Client: The target is the HTH-type transcriptional regulator YybR: MDLPTPPQQPGTSADCRPISQMLGRIGDKWTIMTITMLLDGPKRFNELRRAIGGISQQMLTRTLRALENDGLVSRRVYPTIPPQVEYSLTTLGKSLAEPLTQLTAWVLQNIAEVERNRSKAADSSVD

The starting nanobody, numbered sequentially like the target, is: QVQLQESGGGLVQAGGSLTLSCAVSGLTSSLFAIGWFRQAPGKEREFVAAISLSDGSTYYTDSVKGRFTISRDNAKNTVFLQMNSLKPEDTAVYYCAARPRLGRRISSNEKLYPYWGQGTQVTVSS

Predicted complex (target, then binder):
């Protein structure tokens, strides 16, 4: 007697690779910075690049493409001459911004203690 | 722990004025913004005004521009909302909230505010 295999539910599989890969993308410096700057509202490419600071055009392009592929960012093309492109968070992207904002708040609250601990560890390693 | 405590709410006649206070404690960085939101009965909570603790920049929703002023007293870690020319439509529970401020602009999206006060009632009678 052959019983049908029940469909797997998200989060019930032992395979955590897609989750780990998503967490890796979310934890990327440029990804966090891009999402953070778009929390303030839609931005054009160069506006976003200046707001982030220190990011190359190629890296921002790659970051935005990955965010679009994940459905976290959308772009809107305005019919001007030349065409103007604007990036914004999707509904899914805005839902991710909430936990990232809480994580950022934690960092801001604790960074002084973390840096102090790092200094103590470095001093203990000397000689 | 971050704590926000609103005060100064009450009953006021249309055309009157009221000052709300938000006592802020537990923030260990000036890279935060403090916002005021309000919720009228049966309506969604809406943004009113915000101020950056680092540079004092202010932002207002259109319906309160020219009537409300947000300010701060860094010595007491207090943010104020001065409300003038009050209208019955300003009747709501007013909440202060805090969020990280990493961009140049302060967001009006309440989901980006991790810390909230309990709210204070403002009632404007005609």
């Amino acid at each position: 007697m052959d019983l049908p295999t029940p469909p797997q539910q998200p989060g019930t599989s032992a395979d955590c690779r897609p989750i780990s890969q998503m967490l890796g993308r979310i934890g990327d410096k440029w990804t966090i910075m891009t999402i953070t700057m778009l929390l303030d509202g839609p931005k054009r490419f160069n506006e976003l690049r200046r707001a982030i600071g220190g990011i190359s055009q190629q890296m921002l392009t790659r970051t935005l493409r990955a965010l679009e592929n994940d459905g976290l960012v959308s772009r809107r093309v305005y019919p001007t001459i030349p065409p103007q492109v604007e990036y914004s968070l999707t509904t899914l992207g805005k839902s991710l911004a909430e936990p990232l904002t809480q994580l950022t708040a934690w960092v801001l609250q604790n960074i002084a203690e973390v840096e102090r601990n790092r200094s103590k560890a470095a001093d203990s390693s000397v000689d | 722990q971050v704590q926000l405590q609103e005060s100064g709410g009450g009953l006021v006649q249309a055309g009157g004025s009221l000052t709300l206070s938000c006592a802020v404690s537990g923030l260990t960085s000036s890279l935060f913004a403090i916002g005021w939101f309000r919720q009228a009965p049966g309506k969604e909570r809406e943004f009113v005004a915000a101020i950056s603790l680092s540079d004092g920049s202010t932002y207002y929703t259109d319906s309160v521009k020219g009537r409300f002023t947000i300010s701060r007293d860094n010595a007491k870690n207090t943010v104020f909302l001065q409300m003038n020319s009050l209208k019955p439509e300003d009747t709501a529970v007013y909440y202060c909230a805090a969020r990280p401020r990493l961009g140049r602009r302060i967001s009006s999206n309440e989901k980006l505010y991790p810390y909230w006060g309990q709210g204070t009632q403002v009632t404007v009678s005609s």

Consultant: Every structure and binding outcome here is a computational prediction, and none is an assay result.

Client: What happens with R99N, P100A and K111L in CDR3?

Consultant: This design is predicted to bind far worse, so the starting sequence remains the incumbent. P100 originally rests against the target's T101, T104, A105 and L108, while R99 and K111 make little contact. The variant has no reliable pose. Alanine may cover that helix less well than a proline ring, but the replacements cannot be judged separately.

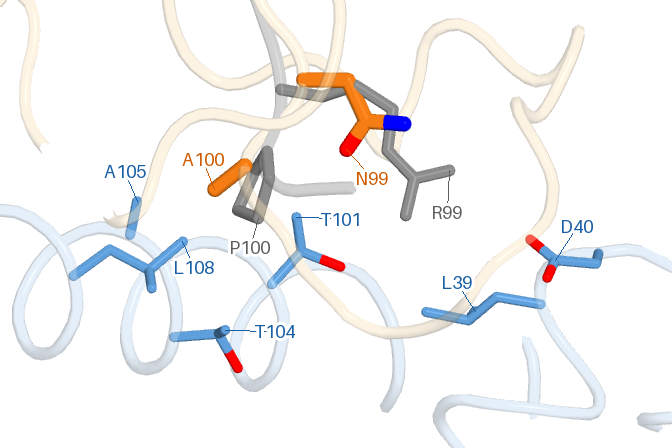
P100A and R99N overlaid on the earlier pose near target T101, T104 and A105, with old side chains gray, new ones orange and target residues blue. These views use one predicted model apiece and draw its polar contacts as dashes; some don't hold up in repeat predictions, and the text doesn't count them.

Client: And L27N and S29Y in CDR1, with S107G in CDR3?

Consultant: The modelled interaction gets weaker, and the incumbent stays. L27 and S29 only graze the target around Q109, and S107 has no lasting contact. The variant cannot be placed confidently, and those sparse contacts don't explain why.

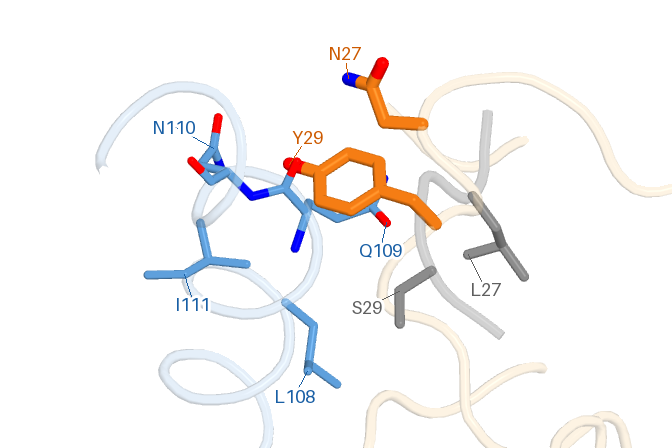
S29Y and L27N overlaid on the earlier pose near target L108 and Q109.

Client: What about S29H in CDR1 and P114I in CDR3?

Consultant: This is predicted to bind better and becomes the incumbent. H29 leans on the target's L108, which serine scarcely reached. I114 keeps proline's contact with target T101 and adds Q102 and A105. Both larger side chains plausibly cover more of the helix. Elsewhere, the binder's R99 gains a salt bridge to target D40, although some contacts go, including that of P100 with target L108.

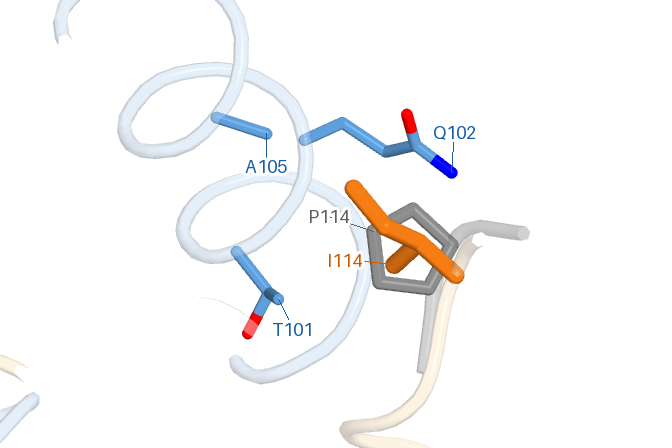
P114I beside target T101, Q102 and A105.

Client: How do P100A and L112G in CDR3 fare?

Consultant: That design is expected to be a far weaker binder and is set aside. In the incumbent, P100 covers the target's T101, T104 and A105, and L112 meets its L39. No dependable pose emerges, perhaps because both replacements remove nonpolar surface.

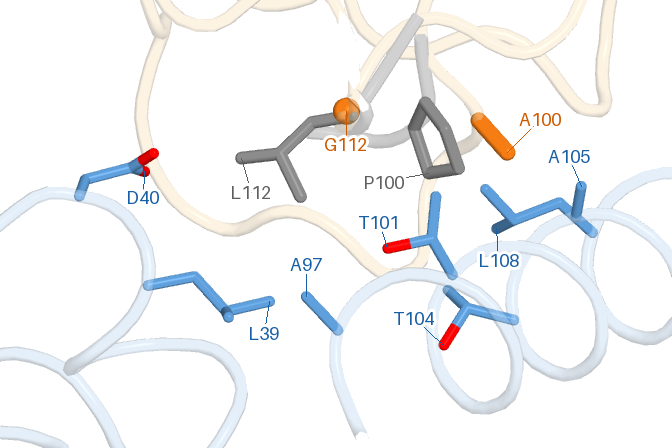
P100A and L112G overlaid on the earlier pose near target L39, T101, T104 and A105.

Client: What comes of R104L, R105P and S107G, all in CDR3?

Consultant: The modelled interaction gets far stronger, making this the incumbent. R104 had no stable contact, whereas L104 nestles against the target's M33, T36, M37 and I52. R105 sat near the like-charged target K43, whereas P105 lies against target M37 and A51. A largely hydrophobic patch seems to suit these nonpolar residues, though the credit is shared.

G107 gives up most of serine's contact with target D40, and the R99 salt bridge disappears. However, the binder's S108 and N109 gain hydrogen bonds to target D40 and L39, respectively.

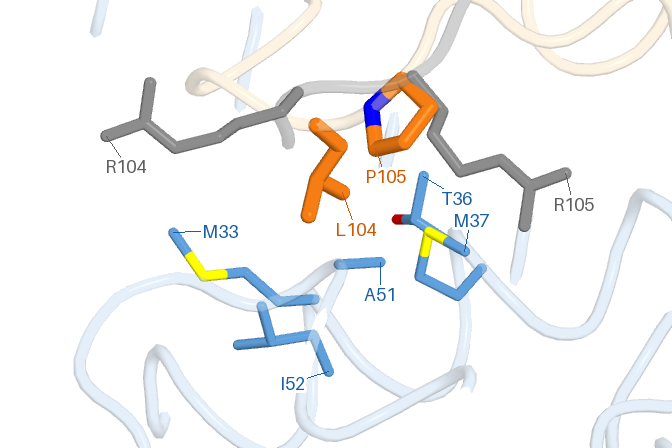
R104L and R105P near target M33, T36, M37, A51 and I52, with the old binder overlaid on the new pose.

Client: Suppose CDR3 takes L104I, G107S and Y115E?

Consultant: It is predicted to bind far worse, and the incumbent holds. No trustworthy pose remains. Isoleucine branches closer to the backbone than leucine and may fit the target's M33 and M37 differently. Glutamate also substitutes a charge for the ring lying on target A105, so isoleucine cannot be singled out.

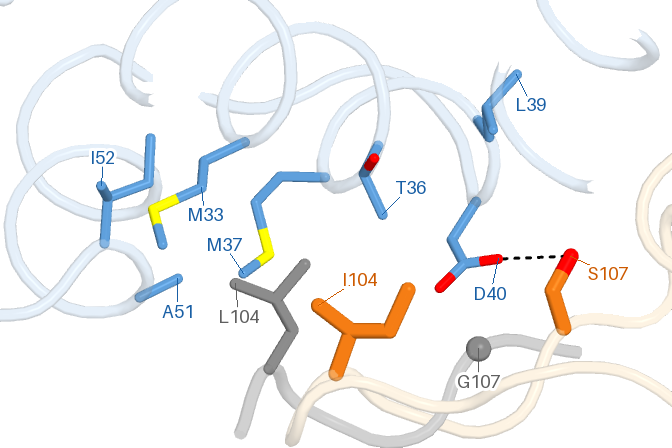
L104I and G107S near target M33, M37, D40 and I52.

Client: And P100A with L104S?

Consultant: A far weaker binder is expected, so neither is kept. The variant has no convincing placement. Both residues shrink, which probably undercuts two contact areas: the target's helix around T104 and its hydrophobic patch around M37.

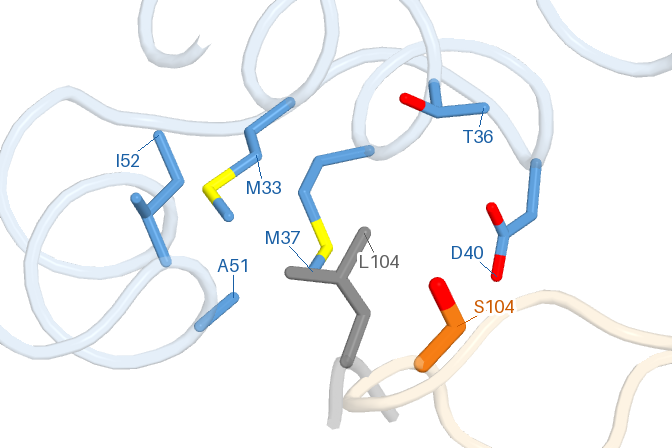
L104S near target M33, T36, M37 and I52.

Client: What do H29S and L112E do?

Consultant: The modelled interaction gets far weaker, leaving the incumbent in place. The pose becomes uncertain. Reverting to serine removes the ring that touches target L108. Glutamate puts a charge where leucine meets target L39, next to the acidic D40, which may be unfavorable too.

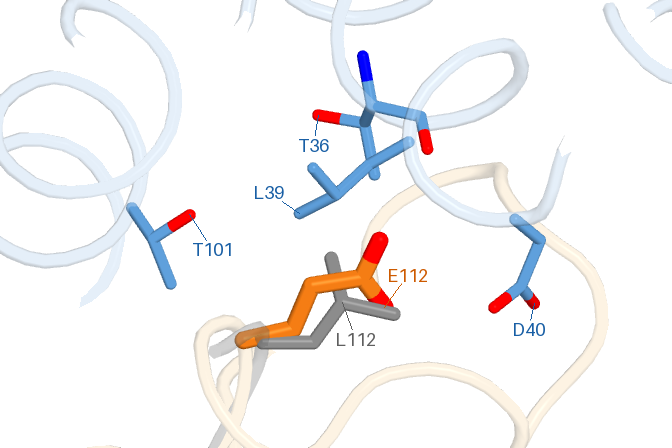
L112E overlaid on the earlier pose near target L39 and D40.

Client: How about S108R and L112R in CDR3?

Consultant: This design is predicted to bind far worse and is dropped. R112 still touches target L39 and adds a salt bridge to D40. But R108 loses serine's backbone hydrogen bond to D40, and the binder's N109 loses its own, along with its packing against L39. The new charge pair apparently cannot compensate for the disturbed loop.

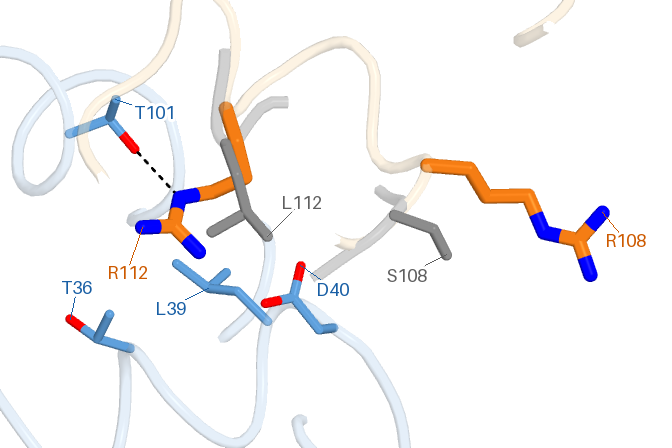
L112R and S108R near target L39 and D40.

Client: What about F32Y in CDR1 with Y115H in CDR3?

Consultant: The incumbent stays, as this is expected to be a far weaker binder. F32 lies against the target's A105, L108 and Q109. Tyrosine keeps L108 and hydrogen-bonds to Q109, but loses A105. H115 also lacks the contact Y115 made with A105. Uncovering that small hydrophobic residue may cost more than the hydrogen bond returns.

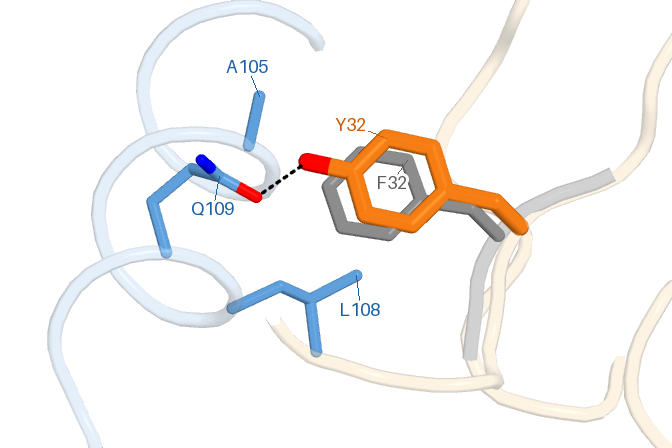
F32Y beside target A105, L108 and Q109.

Client: And L102V with N109G in CDR3?

Consultant: The modelled interaction gets far weaker, and both are discarded. L102 spans target M33 and T104, while the shorter valine touches T104 and L108. G109 loses asparagine's contacts with target L39 and D40. The binder's L104 and P105 also lose part of their hydrophobic patch, suggesting that the loop's contacts depend on one another.

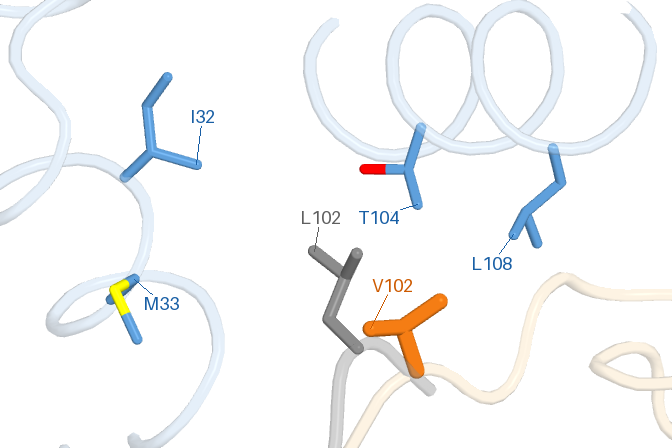
L102V near target M33, T104 and L108.

Client: What follows from G26L in CDR1 and Y115E in CDR3?

Consultant: This is predicted to bind far worse, so the incumbent is unchanged. No pose is well supported. The backbone of G26 hydrogen-bonds to target Q109, possibly in a shape that leucine adopts less easily. Glutamate again seems a poor partner for target A105.

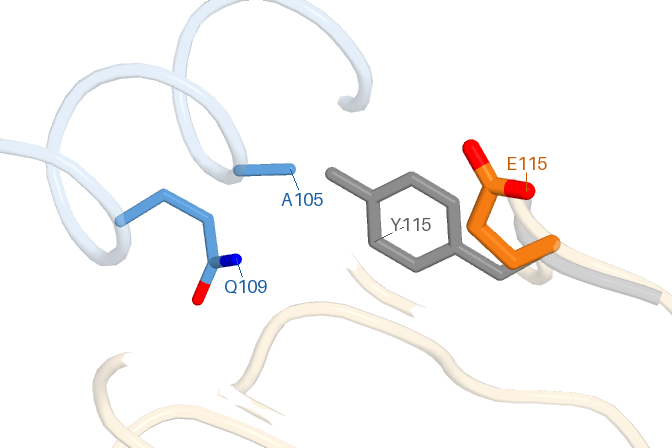
Y115E overlaid on the earlier pose near target A105 and Q109.

Client: How does a design with L31V, F32V and Y115L do?

Consultant: It is expected to be a far weaker binder and is not retained. The original residues, in CDR1 and CDR3, together cover the target's A105, L108 and Q109. The replacements are hydrophobic but smaller, and the pose is unresolved, so reach and shape probably matter too.

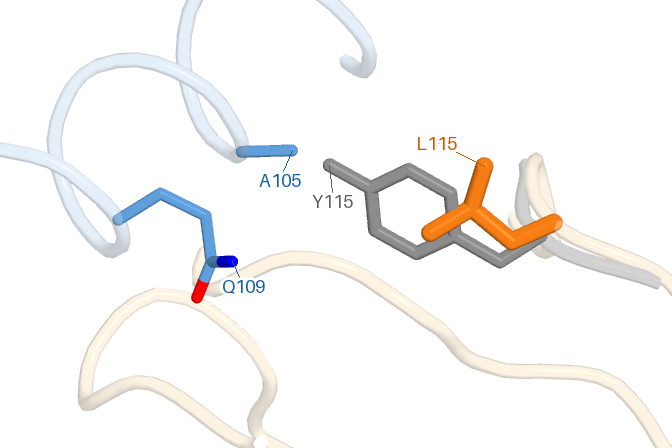
Y115L overlaid on the earlier pose near target A105 and Q109.

Client: And L104W, G107R and L112H?

Consultant: The modelled interaction gets far weaker, and the incumbent stands. Despite its bulk, W104 keeps only target T36 and M37, losing M33 and I52. R107 reaches target D40 but brings positive charge near K43. H112 preserves the contact with target L39, yet the binder's S108 and N109 each lose a hydrogen bond. Crowding and repulsion may both contribute.

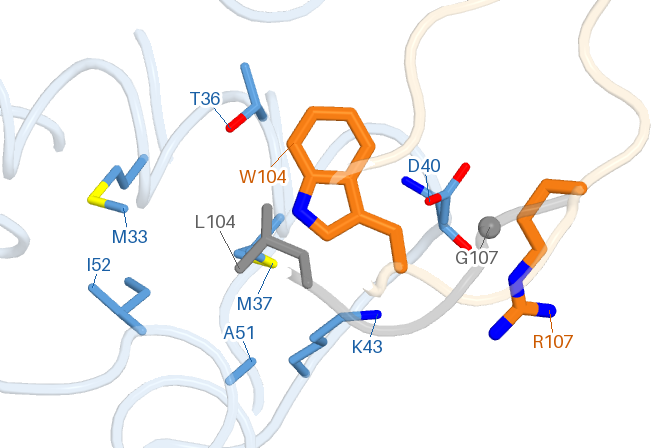
L104W and G107R near target M33, M37, D40, K43 and I52.

Client: What happens with R99P and L104S?

Consultant: The design is predicted to bind far worse and goes no further. Its position on the target is uncertain. R99 only brushes target T36, but proline could constrain CDR3, while serine offers little to the hydrophobic patch that L104 covers.

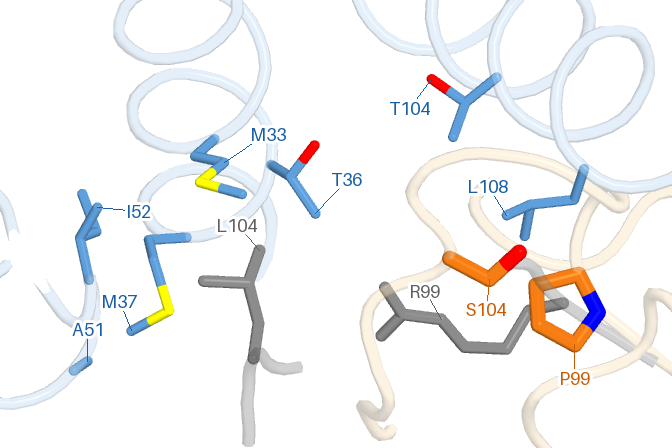
L104S and R99P overlaid on the earlier pose near target M33, T36, M37 and I52.

Client: What about P100A, L104Q and I114Y?

Consultant: A far weaker binder is expected, and the incumbent remains. There is no credible pose to inspect. Glutamine brings a polar amide to the target's methionines, while alanine and tyrosine change the shapes lying against target T101 and A105. Any of these could be responsible.

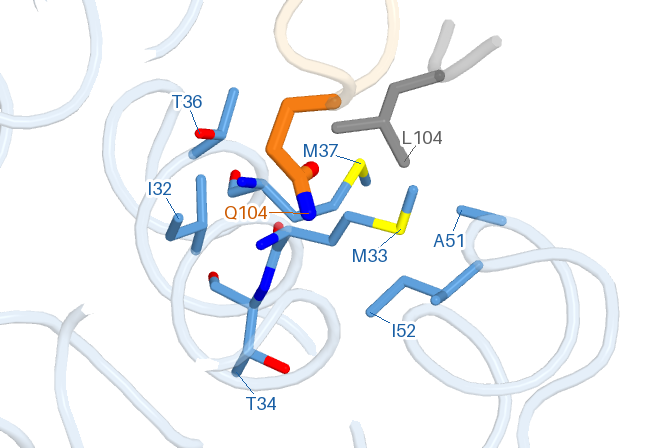
L104Q overlaid on the earlier pose near target M33, T36, M37 and I52.

Client: And L31G, L104R and S108D?

Consultant: The modelled interaction gets weaker, so these are left behind. G31 nearly loses leucine's contact with target L108. R104 touches target T36, M37 and L39 and hydrogen-bonds to the T36 backbone, but gives up M33 and I52. D108 loses serine's backbone bond to target D40, perhaps through repulsion between the acids.

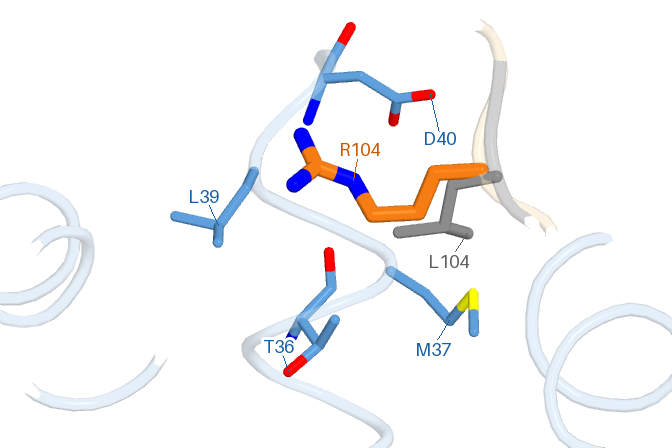
L104R near target T36, M37, L39 and D40, with the old binder overlaid on the new pose.

Client: How do R99E, S108H and K111T in CDR3 fare?

Consultant: This design is predicted to bind better and becomes the incumbent. H108 keeps the backbone hydrogen bond to target D40 and now also rests against it. T111 settles against target L39 and E98, where lysine barely reached the surface, and the binder's L112 gains target T36. Closer packing is a plausible explanation. E99 has no persistent contact, so its contribution is unclear.

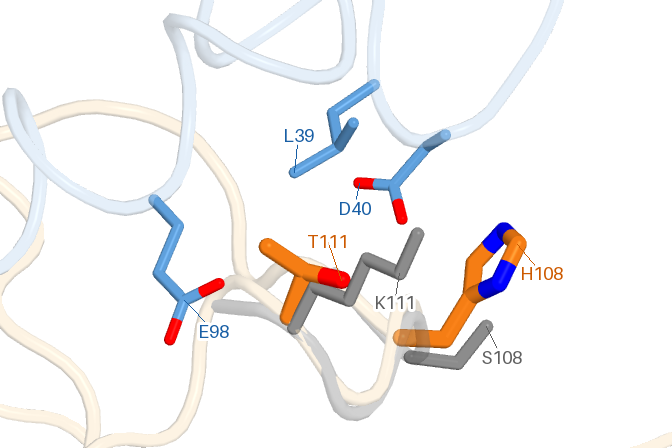
K111T and S108H near target L39, D40 and E98.

Client: Which design is best overall?

Consultant: The incumbent with S29H, R99E, R104L, R105P, S107G, S108H, K111T and P114I. It is predicted to bind far better than the start, with a confidently modelled interface. Its sequence is: QVQLQESGGGLVQAGGSLTLSCAVSGLTHSLFAIGWFRQAPGKEREFVAAISLSDGSTYYTDSVKGRFTISRDNAKNTVFLQMNSLKPEDTAVYYCAAEPRLGLPIGHNETLYIYWGQGTQVTVSS

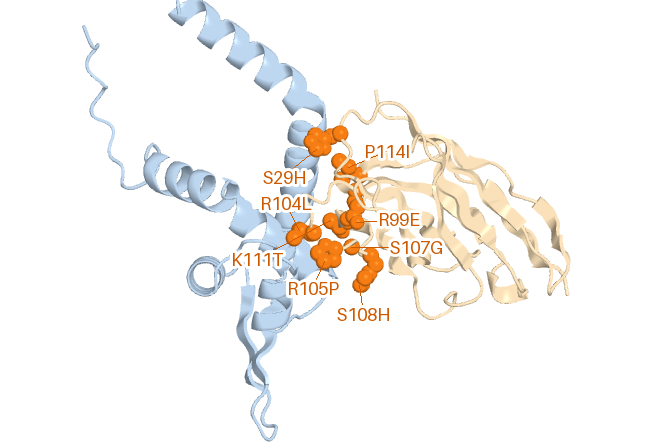
The final complex, with the target pale blue, the binder pale orange and side chains that differ from the start as orange spheres.

Client: What does this target want from a binder?

Consultant: The predictions favor well-fitted, largely nonpolar contact in two areas. On the target's patch of M33, T36, M37, A51 and I52, they favor the binder's L102, L104 and P105. Along the target's helix from T101 to Q109, they favor P100 and I114, rings at binder positions 29, 32 and 115, and L31, with G26 and T28 hydrogen-bonding to target Q109.

At the target's L39 and D40, the favored arrangement is hydrogen bonding from the binder's H108 and N109, with packing from T111 and L112.

The predictions argue against shrinking the hydrophobic contact residues, putting polar or oversized side chains at binder position 104, placing positive charge near target K43, and trading packing for a lone polar bond. Since the replacements always come in groups, these preferences remain inferences.